The target was a DUF6933 domain-containing protein from Bacillota.

Target sequence: MFIECTKKCSEAMKIKTNDVVPMKREPFYEWHANLFMFDRRKGVILMNNQTRYCIVLYGLKAEHFKKFESIVLSAIRETFLAEGFSENKVDTYMDNCGEVIYTKTHDRSILSQISEFLISITWEIEEFIPNDHLNLIELNRWVGNNLMCGTLGYAHPIDLLNKEMSKIEA

Starting minibinder: NYEEVKQLYKKARDLHYAIMEDREKYSKEDVALAEELYQLALQLSKDQGNKETISQMTELIKKLQ

The two are predicted to dock like this:
Amino acid sequence: MFIECTKKCSEAMKIKTNDVVPMKREPFYEWHANLFMFDRRKGVILMNNQTRYCIVLYGLKAEHFKKFESIVLSAIRETFLAEGFSENKVDTYMDNCGEVIYTKTHDRSILSQISEFLISITWEIEEFIPNDHLNLIELNRWVGNNLMCGTLGYAHPIDLLNKEMSKIEA
Amino acid sequence: NYEEVKQLYKKARDLHYAIMEDREKYSKEDVALAEELYQLALQLSKDQGNKETISQMTELIKKLQ
């Protein structure tokens, strides 16, 4: 799985991004990640390159950035199960992700989509913050069902995610 | 202020999304209203010096045109 980090995001993780460019892009197994601030706390938004489906992590501290890979993988699994995908399909998706590789971002349209979504997210996030989890599962589901991707024909991210998950044979 | 920008943006976005889901149900006046609401949010964002909101409203207005 490629996690394409903005400079701010990779600096918060205290990592150097890998310069590897995949020979073949598999956008459903690639995510753009950007750091954001809300109410003086750090968050990370991950946007899927194929579906624009978002995973929002909030309240991240230095200890969480040390184990960022495991937090992201758990967040994707938890959120996809919450969307009602079968455990077998979600397990197959996670297995197909393979090793996590952190790279630089490559797609300005996805970065622009993240910035547009963050306007709505930061105005809605207060409804979801009283949560014991870093992964704001119900916010992720709200974003996927309520926001539209103008560059993808004004599709909702959940519709595109449903399409891609239906291709997985489990 | 900030709450007014939020409410104008939310109204504009909801109308914009409704238009894009079923363009045939909406008039030229409805499209003009969505643009007007974004323009009001843009003007208030400029008055507040909110660079991020200025950028986003500008791009959304272009998408309606």
């Amino acid at each position: 799985m490629f996690i394409e980090c903005t400079k701010k995001c990779s600096e918060a993780m205290k990592i150097k991004t890998n310069d590897v460019v995949p020979m073949k892009r598999e956008p459903f197994y690639e995510w753009h990640a950007n750091l954001f601030m809300f109410d003086r706390r750090k968050g990370v938004i991950l946007m899927n390159n194929q579906t624009r489906y978002c995973i929002v992590l909030y309240g991240l501290k230095a200890e969480h950035f040390k184990k960022f890979e495991s937090i992201v993988l758990s967040a994707i699994r938890e959120t996809f199960l919450a969307e009602g995908f079968s455990e077998n399909k979600v397990d197959t998706y996670m297995d197909n992700c393979g090793e996590v590789i952190y790279t630089k971002t490559h797609d300005r349209s996805i970065l622009s989509q993240i910035s547009e979504f963050l306007i709505s997210i930061t105005w809605e996030i207060e409804e979801f913050i009283p949560n014991d989890h870093l992964n704001l599962i119900e916010l992720n589901r709200w974003v996927g069902n309520n926001l539209m991707c103008g560059t993808l024909g004004y599709a909702h991210p959940i519709d595109l995610l449903n399409k891609e998950m239906s291709k997985i044979e489990a | 202020n900030y709450e007014e920008v939020k409410q104008l943006y939310k109204k504009a976005r909801d109308l914009h999304y409704a238009i894009m889901e079923d363009r045939e149900k909406y008039s030229k006046e409805d499209v003009a209203l969505a643009e007007e609401l974004y323009q009001l949010a843009l003007q208030l964002s400029k008055d507040q010096g909110n660079k991020e909101t200025i950028s986003q409203m500008t791009e959304l207005i272009k998408k309606l045109q």

All structures and changes in binding described here were computed, not measured.

Round 1 tried Tyr2Met in the binder's first helix, where the tyrosine lay against the target's Trp123 and hydrogen-bonded to it. Compared with the starting design, predicted binding was about unchanged, and the substitution was not kept. Methionine only grazed Trp123, which suggested that the tyrosine's contacts were dispensable at this stage.

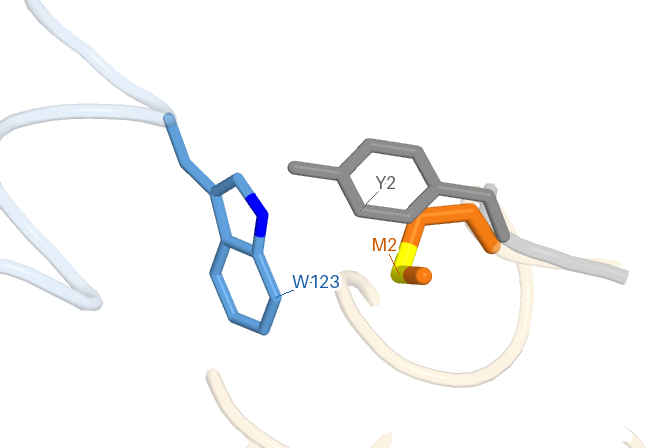
Tyr2Met beside the target's Trp123, with the old side chain in gray, the new one in orange and the target in blue. These views use one predicted model apiece and draw its polar contacts as dashes; only those that persist from model to model count as bonds in the text.

Round 2 combined Lys6Phe, Tyr9Leu, Met20Tyr and Glu52Leu. The lysine had touched the target's Trp123 and hydrogen-bonded to its backbone, the tyrosine had covered Ile119 and Trp123, the methionine had met Tyr154, and the glutamate had brushed Ser115. The set lowered predicted binding and was dropped. The binder could not be placed reliably, leaving the cause unclear.

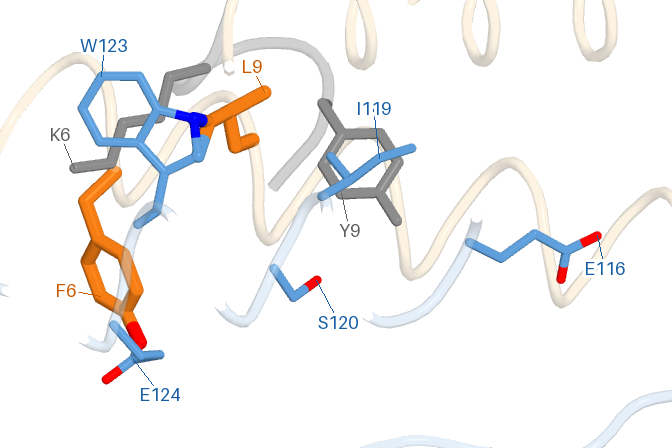
Tyr9Leu and Lys6Phe near the target's Ile119, Ser120 and Trp123.

Round 3 made Lys6Ile, Tyr9His, Arg13His and Gln56Leu. Besides two contacts with the target's Trp123, this replaced an arginine that hydrogen-bonded to Ser120 and leaned on Leu147, and a glutamine resting on Glu116 and Ile119. The variant was predicted to underperform the starting design and was discarded. No trustworthy model of the complex emerged to show which substitution mattered.

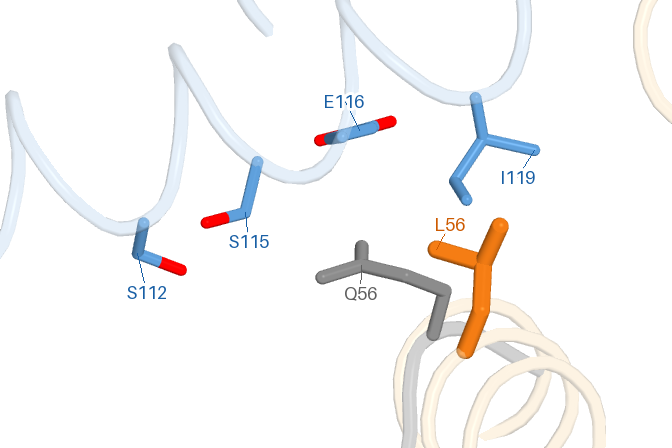
Gln56Leu with the target's Ser112, Ser115, Glu116 and Ile119.

Round 4 brought Tyr9Phe, Leu15Ile, Lys46Ser and Gln56Arg. The tyrosine had touched the target's Ile119 and Trp123, and the glutamine its Glu116 and Ile119, while the other two had no lasting contacts. The prediction was a better binder, and it became the best design so far. Phenylalanine kept both of the tyrosine's partners, and arginine lay against the target's Ser112. Binder Lys10, Met20 and Thr53 gained contacts, while Lys63 lost its salt bridge to the target's Glu116. A ring without a hydroxyl may have suited the nonpolar patch better, but that substitution was not tested alone.

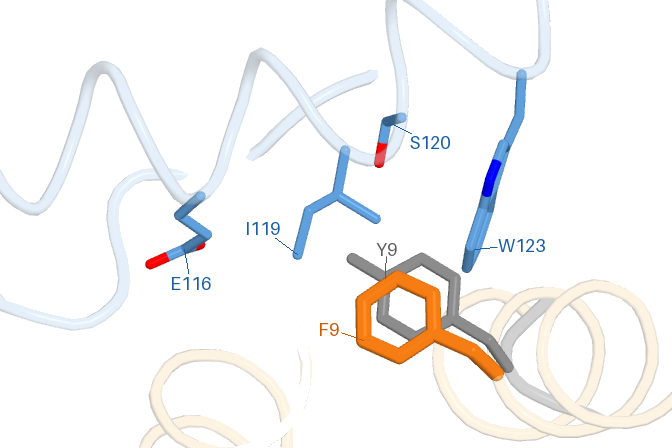
Tyr9Phe among the target's Glu116, Ile119, Ser120 and Trp123.

Round 5 tested Glu21Ile in the first helix, where glutamate touched the target's Met148 and hydrogen-bonded to His156. It reduced computed binding and was set aside. Isoleucine still reached Met148, but its hydrocarbon side chain could not make the hydrogen bond. Binder Met20 also left the target's Met148, and binder Leu60 left the target's Gly150 and Tyr154. In this pose, those losses probably outweighed any hydrophobic gain.

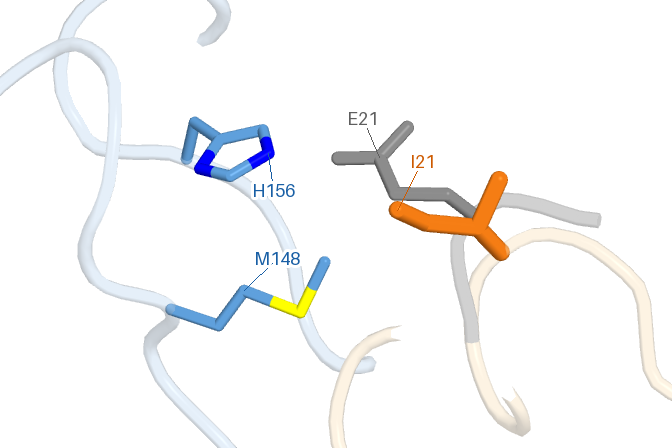
Glu21Ile with the target's Met148 and His156.

Round 6 tried Tyr17Met. This first-helix tyrosine sat on the target's loop residues Leu147 and Met148, hydrogen-bonding to the latter's backbone. The variant fell short of the best design so far in predicted binding and was not kept. Methionine retained only the nonpolar contact with Met148, and new salt bridges from binder Lys6 and Arg13 apparently could not make up for the missing ring and hydroxyl.

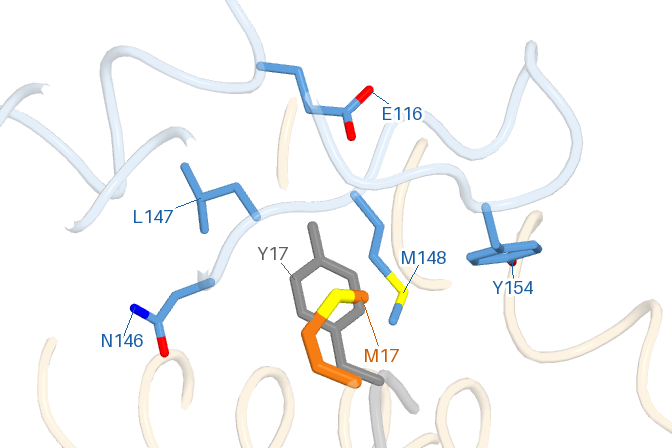
Tyr17Met near the target's Leu147, Met148 and Tyr154.

Round 7 combined Lys6Leu, Arg13Ser and Leu60Glu. On the target, the lysine had touched Trp123, the arginine had hydrogen-bonded to Ser120, and the leucine had met Gly150 and made a backbone hydrogen bond with Tyr154. These were predicted to leave a far poorer binder and were dropped. With no dependable pose, the loss could not be traced to any one contact.

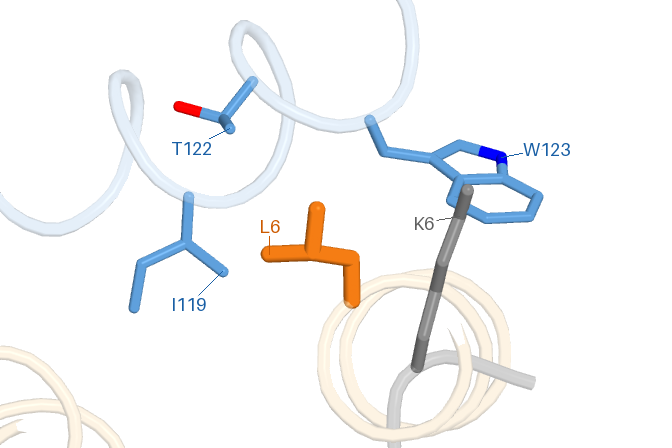
Lys6Leu beside the target's Ile119, Thr122 and Trp123.

Round 8 made Tyr17Leu, again replacing the ring on the target's Leu147 and Met148. It cut predicted binding sharply, so tyrosine stayed. The complex could no longer be modelled with confidence. Like methionine, leucine lacked the ring and hydroxyl, and its shorter, branched shape may have adapted even less well to the loop.

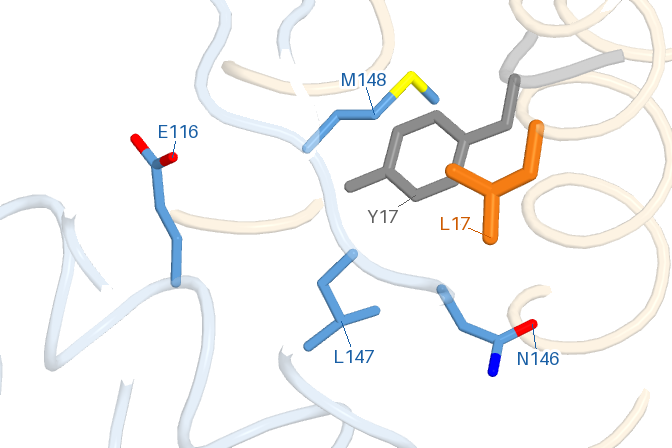
Tyr17Leu with the target's Asn146, Leu147 and Met148.

Round 9 put Met57Lys in the third helix, where methionine rested against the target's Glu116. The variant was predicted to trail the best design so far and was discarded. Lysine kept that contact and added a salt bridge to Glu116, but binder Leu60 lost its hold on the target's Gly150 and Tyr154. The ion pair perhaps failed to repay both that loss and the cost of taking charges out of water.

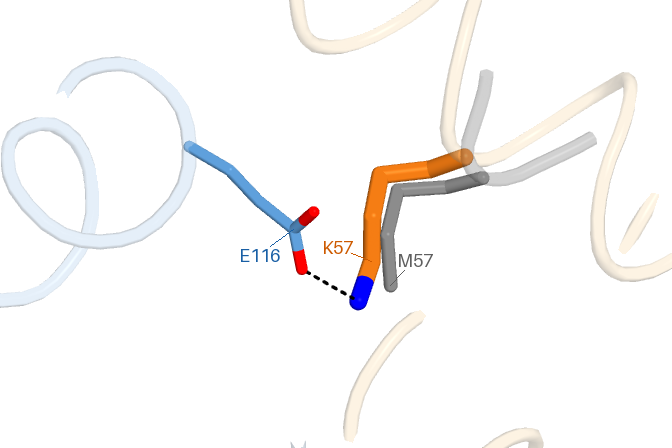
Met57Lys beside the target's Glu116.

Round 10 tested Val5Asp, at a first-helix position with no persistent target contact. The computed result was a far better binder, which was carried forward. Aspartate itself only skimmed the target's Trp123, but the pose shifted. Binder Tyr2 settled on Trp123, and binder Lys6 gained a hydrogen bond to that residue's backbone and a salt bridge to the target's Glu127. Binder Lys10, Met20 and Glu21 gave up some packing. The benefit therefore seemed indirect, arising from how the helix sat on the target.

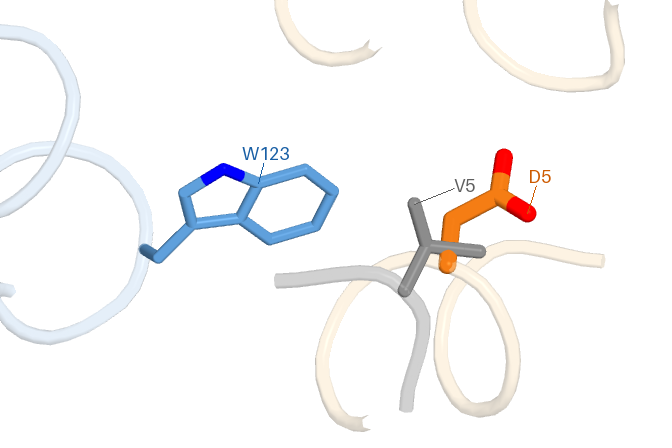
Val5Asp near the target's Trp123, with the old binder laid onto the new pose.

Round 11 tried Arg13Trp. The arginine now hydrogen-bonded to the target's Ser120, formed a salt bridge with Glu124 and lay along Leu147. Tryptophan lowered predicted binding greatly and was rejected. No convincing pose was found, but a bulky, neutral ring presumably could not replace a flexible chain with a charged, hydrogen-bonding tip.

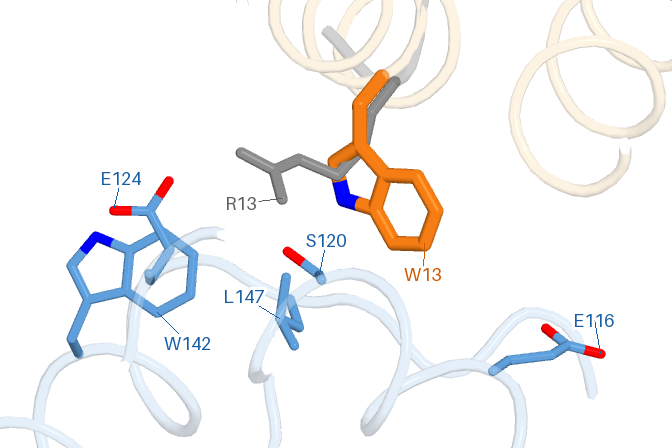
Arg13Trp among the target's Ser120, Glu124, Trp142 and Leu147.

Round 12 reversed a charge with Lys62Glu, at a third-helix position that made no regular contact with the target. The variant roughly matched the best design so far in predicted binding and was not adopted. Glutamate found no partner on the target either, which probably explained the indifference.

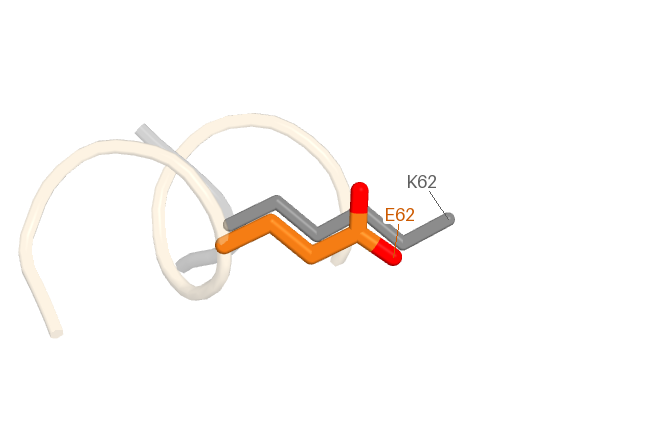
Lys62Glu, with no target residue close enough to draw.

Round 13 combined Asp5Glu, Lys6Leu and Tyr17His. On the target, the aspartate had grazed Trp123, the lysine had engaged Trp123 and Glu127, and the tyrosine had spanned Leu147, Met148 and Tyr154. The prediction was a much poorer binder, and the set was dropped. Glutamate still grazed Trp123, leucine touched it without either of lysine's polar bonds, and histidine met only Met148, with no backbone hydrogen bond. Binder Ser45 and Gln48 also lost Trp123. Losing polar anchors at both patches was a plausible cause, though the effects could not be separated.

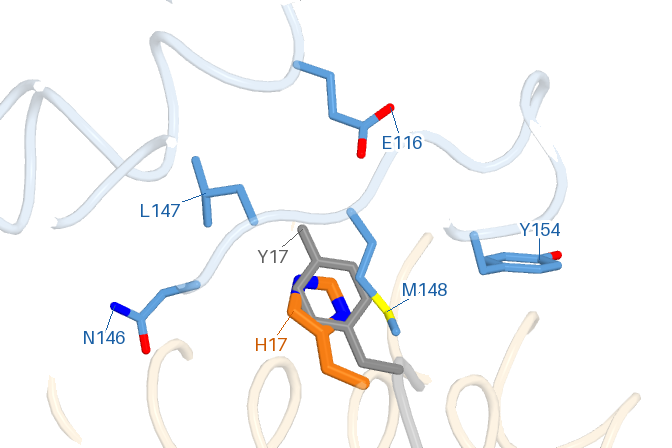
Tyr17His near the target's Leu147, Met148 and Tyr154.

Round 14 made Phe9Tyr, Tyr17Met and Ser45Ile. The phenylalanine had covered the target's Ile119, Ser120 and Trp123, the tyrosine had held the Met148 loop, and the second-helix serine had hydrogen-bonded to Trp123. Together they weakened predicted binding severely and were discarded. The new tyrosine and isoleucine both touched Ile119 and Trp123, and methionine reached the target's Asn146, Met148 and His156. However, the hydrogen bonds from binder positions 6, 17 and 45 were gone, and the new contacts seemingly could not compensate.

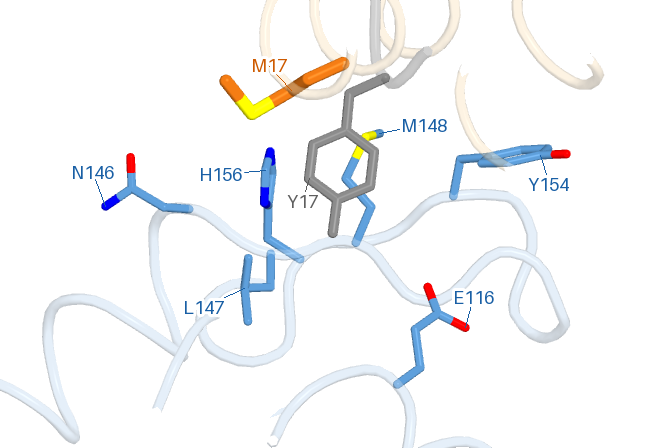
Tyr17Met with the target's Asn146, Leu147, Met148 and His156.

Round 15 tested Leu42Lys in the second helix, where leucine leaned on the target's Ile119. The variant was predicted to bind about as well as the best design so far, and leucine stayed. Lysine touched Ile119 too, probably because its long hydrocarbon stem could stand in for leucine.

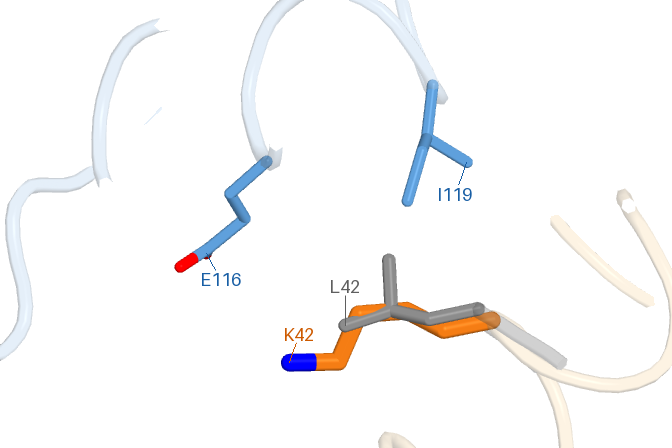
Leu42Lys beside the target's Glu116 and Ile119.

Round 16 combined Lys10Arg, Glu21Ile and Lys62Glu. Binder Lys10 had formed a salt bridge with the target's Glu124, the glutamate had only brushed the target's Met148 and Tyr154, and binder Lys62 had no steady partner. The prediction was a better binder, and all three were kept. Arginine bridged both Glu124 and Glu127 on the target, isoleucine nestled against Met148 and Tyr154, and position 62 remained uninvolved. Unlike in round 5, binder Glu21 had no hydrogen bond to lose, which may have made isoleucine acceptable, though the gain could not be assigned to one substitution.

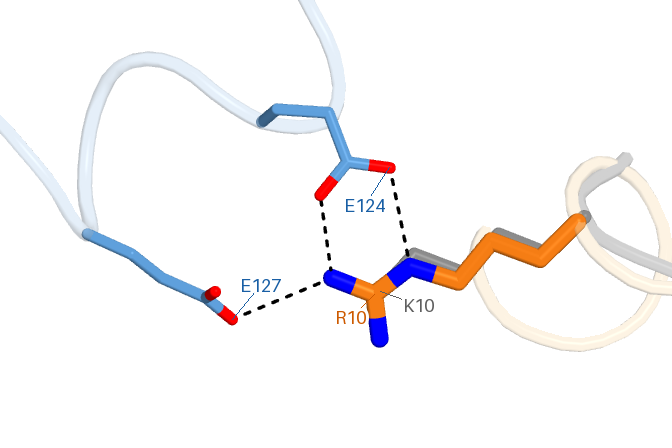
Lys10Arg with the target's Glu124 and Glu127.

Round 17 tried Tyr2Ser, Phe9Trp, Leu42Ile and Gln48Trp. The tyrosine and glutamine had touched the target's Trp123, the leucine its Ile119, and the phenylalanine both of these plus Ser120. Predicted binding fell steeply, and the set was dropped. The binder had no well-defined placement, so crowding by the new tryptophans remained only a guess.

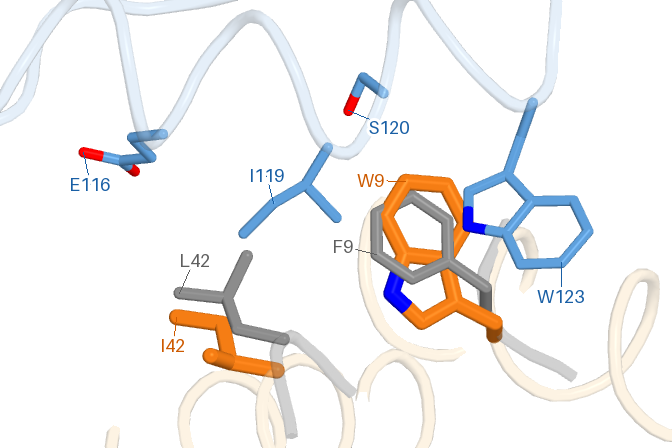
Phe9Trp and Leu42Ile near the target's Ile119, Ser120 and Trp123.

Round 18 made Phe9Tyr, Arg10Lys, Ile21Glu and Ser46Lys. On the target, the phenylalanine had covered Ile119, Ser120 and Trp123, the arginine had paired with Glu124 and Glu127, and the isoleucine had met Met148 and Tyr154; the serine had no stable contact. The variant was predicted to lag far behind the best design so far and was rejected. Tyrosine added a hydrogen bond to Ser120 and binder Lys46 brushed Ile119, but binder Lys10 paired only with Glu124, and glutamate scarcely reached Met148. Binder Arg13 and His16 lost polar bonds as well. These scattered losses likely outweighed the new hydrogen bond.

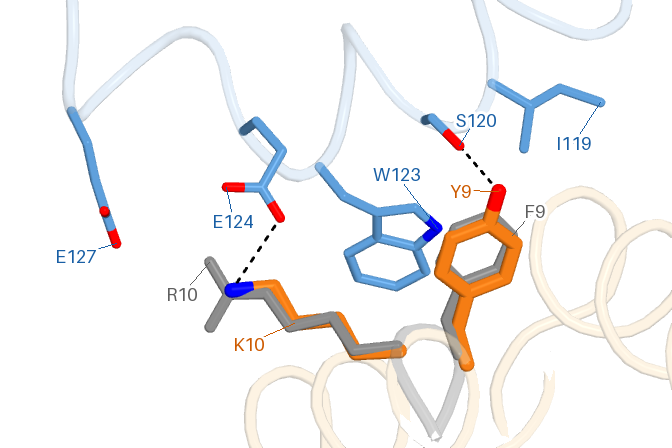
Phe9Tyr and Arg10Lys with the target's Ser120, Trp123, Glu124 and Glu127.

The best design overall came from round 16 and was predicted to bind far better than the start, with a confidently modelled interface. It carried Val5Asp, Tyr9Phe, Lys10Arg, Leu15Ile, Glu21Ile, Lys46Ser, Gln56Arg and Lys62Glu.

Final sequence: NYEEDKQLFRKARDIHYAIMIDREKYSKEDVALAEELYQLALQLSSDQGNKETISRMTELIEKLQ

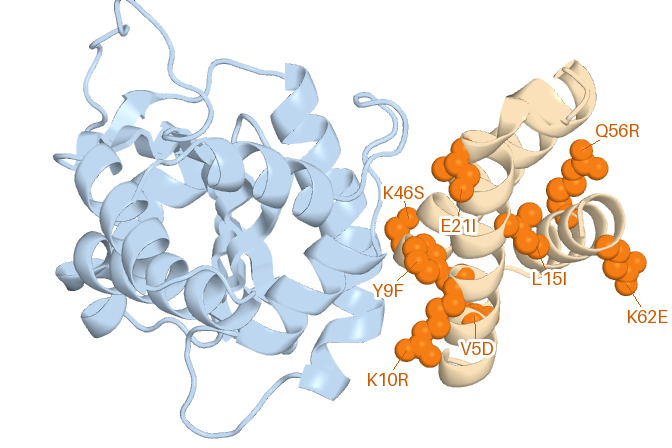
The whole final complex, with the target in pale blue, the binder in pale orange and side chains that differ from the start as orange spheres.

The predictions favored a binder whose first helix served three parts of the target. The patch around the target's Ile119 and Trp123 took phenylalanine at binder position 9, supported by binder Tyr2, Leu42, Ser45 and Gln48, with binder Tyr38 hydrogen-bonding to the target's Glu116. The target's acidic Glu124 and Glu127 suited long, positive side chains at binder positions 6, 10 and 13. The target's Leu147, Met148 and Tyr154 favored tyrosine at binder position 17, supplying both packing and a hydrogen bond to the backbone, flanked by binder His16, Met20 and Ile21. Aspartate at position 5 gave the only large predicted gain from a single substitution, apparently by shifting the pose.

The predictions argued against methionine or leucine at binder position 17, tryptophan at 13 and, in the earlier pose, lysine at 57. Every combination that removed binder Lys6 also fared worse, although that loss was never isolated. Positions 2, 42 and 62 tolerated the single substitutions tried, and a new salt bridge or hydrogen bond was no guarantee of better predicted binding when established contacts were lost along with it.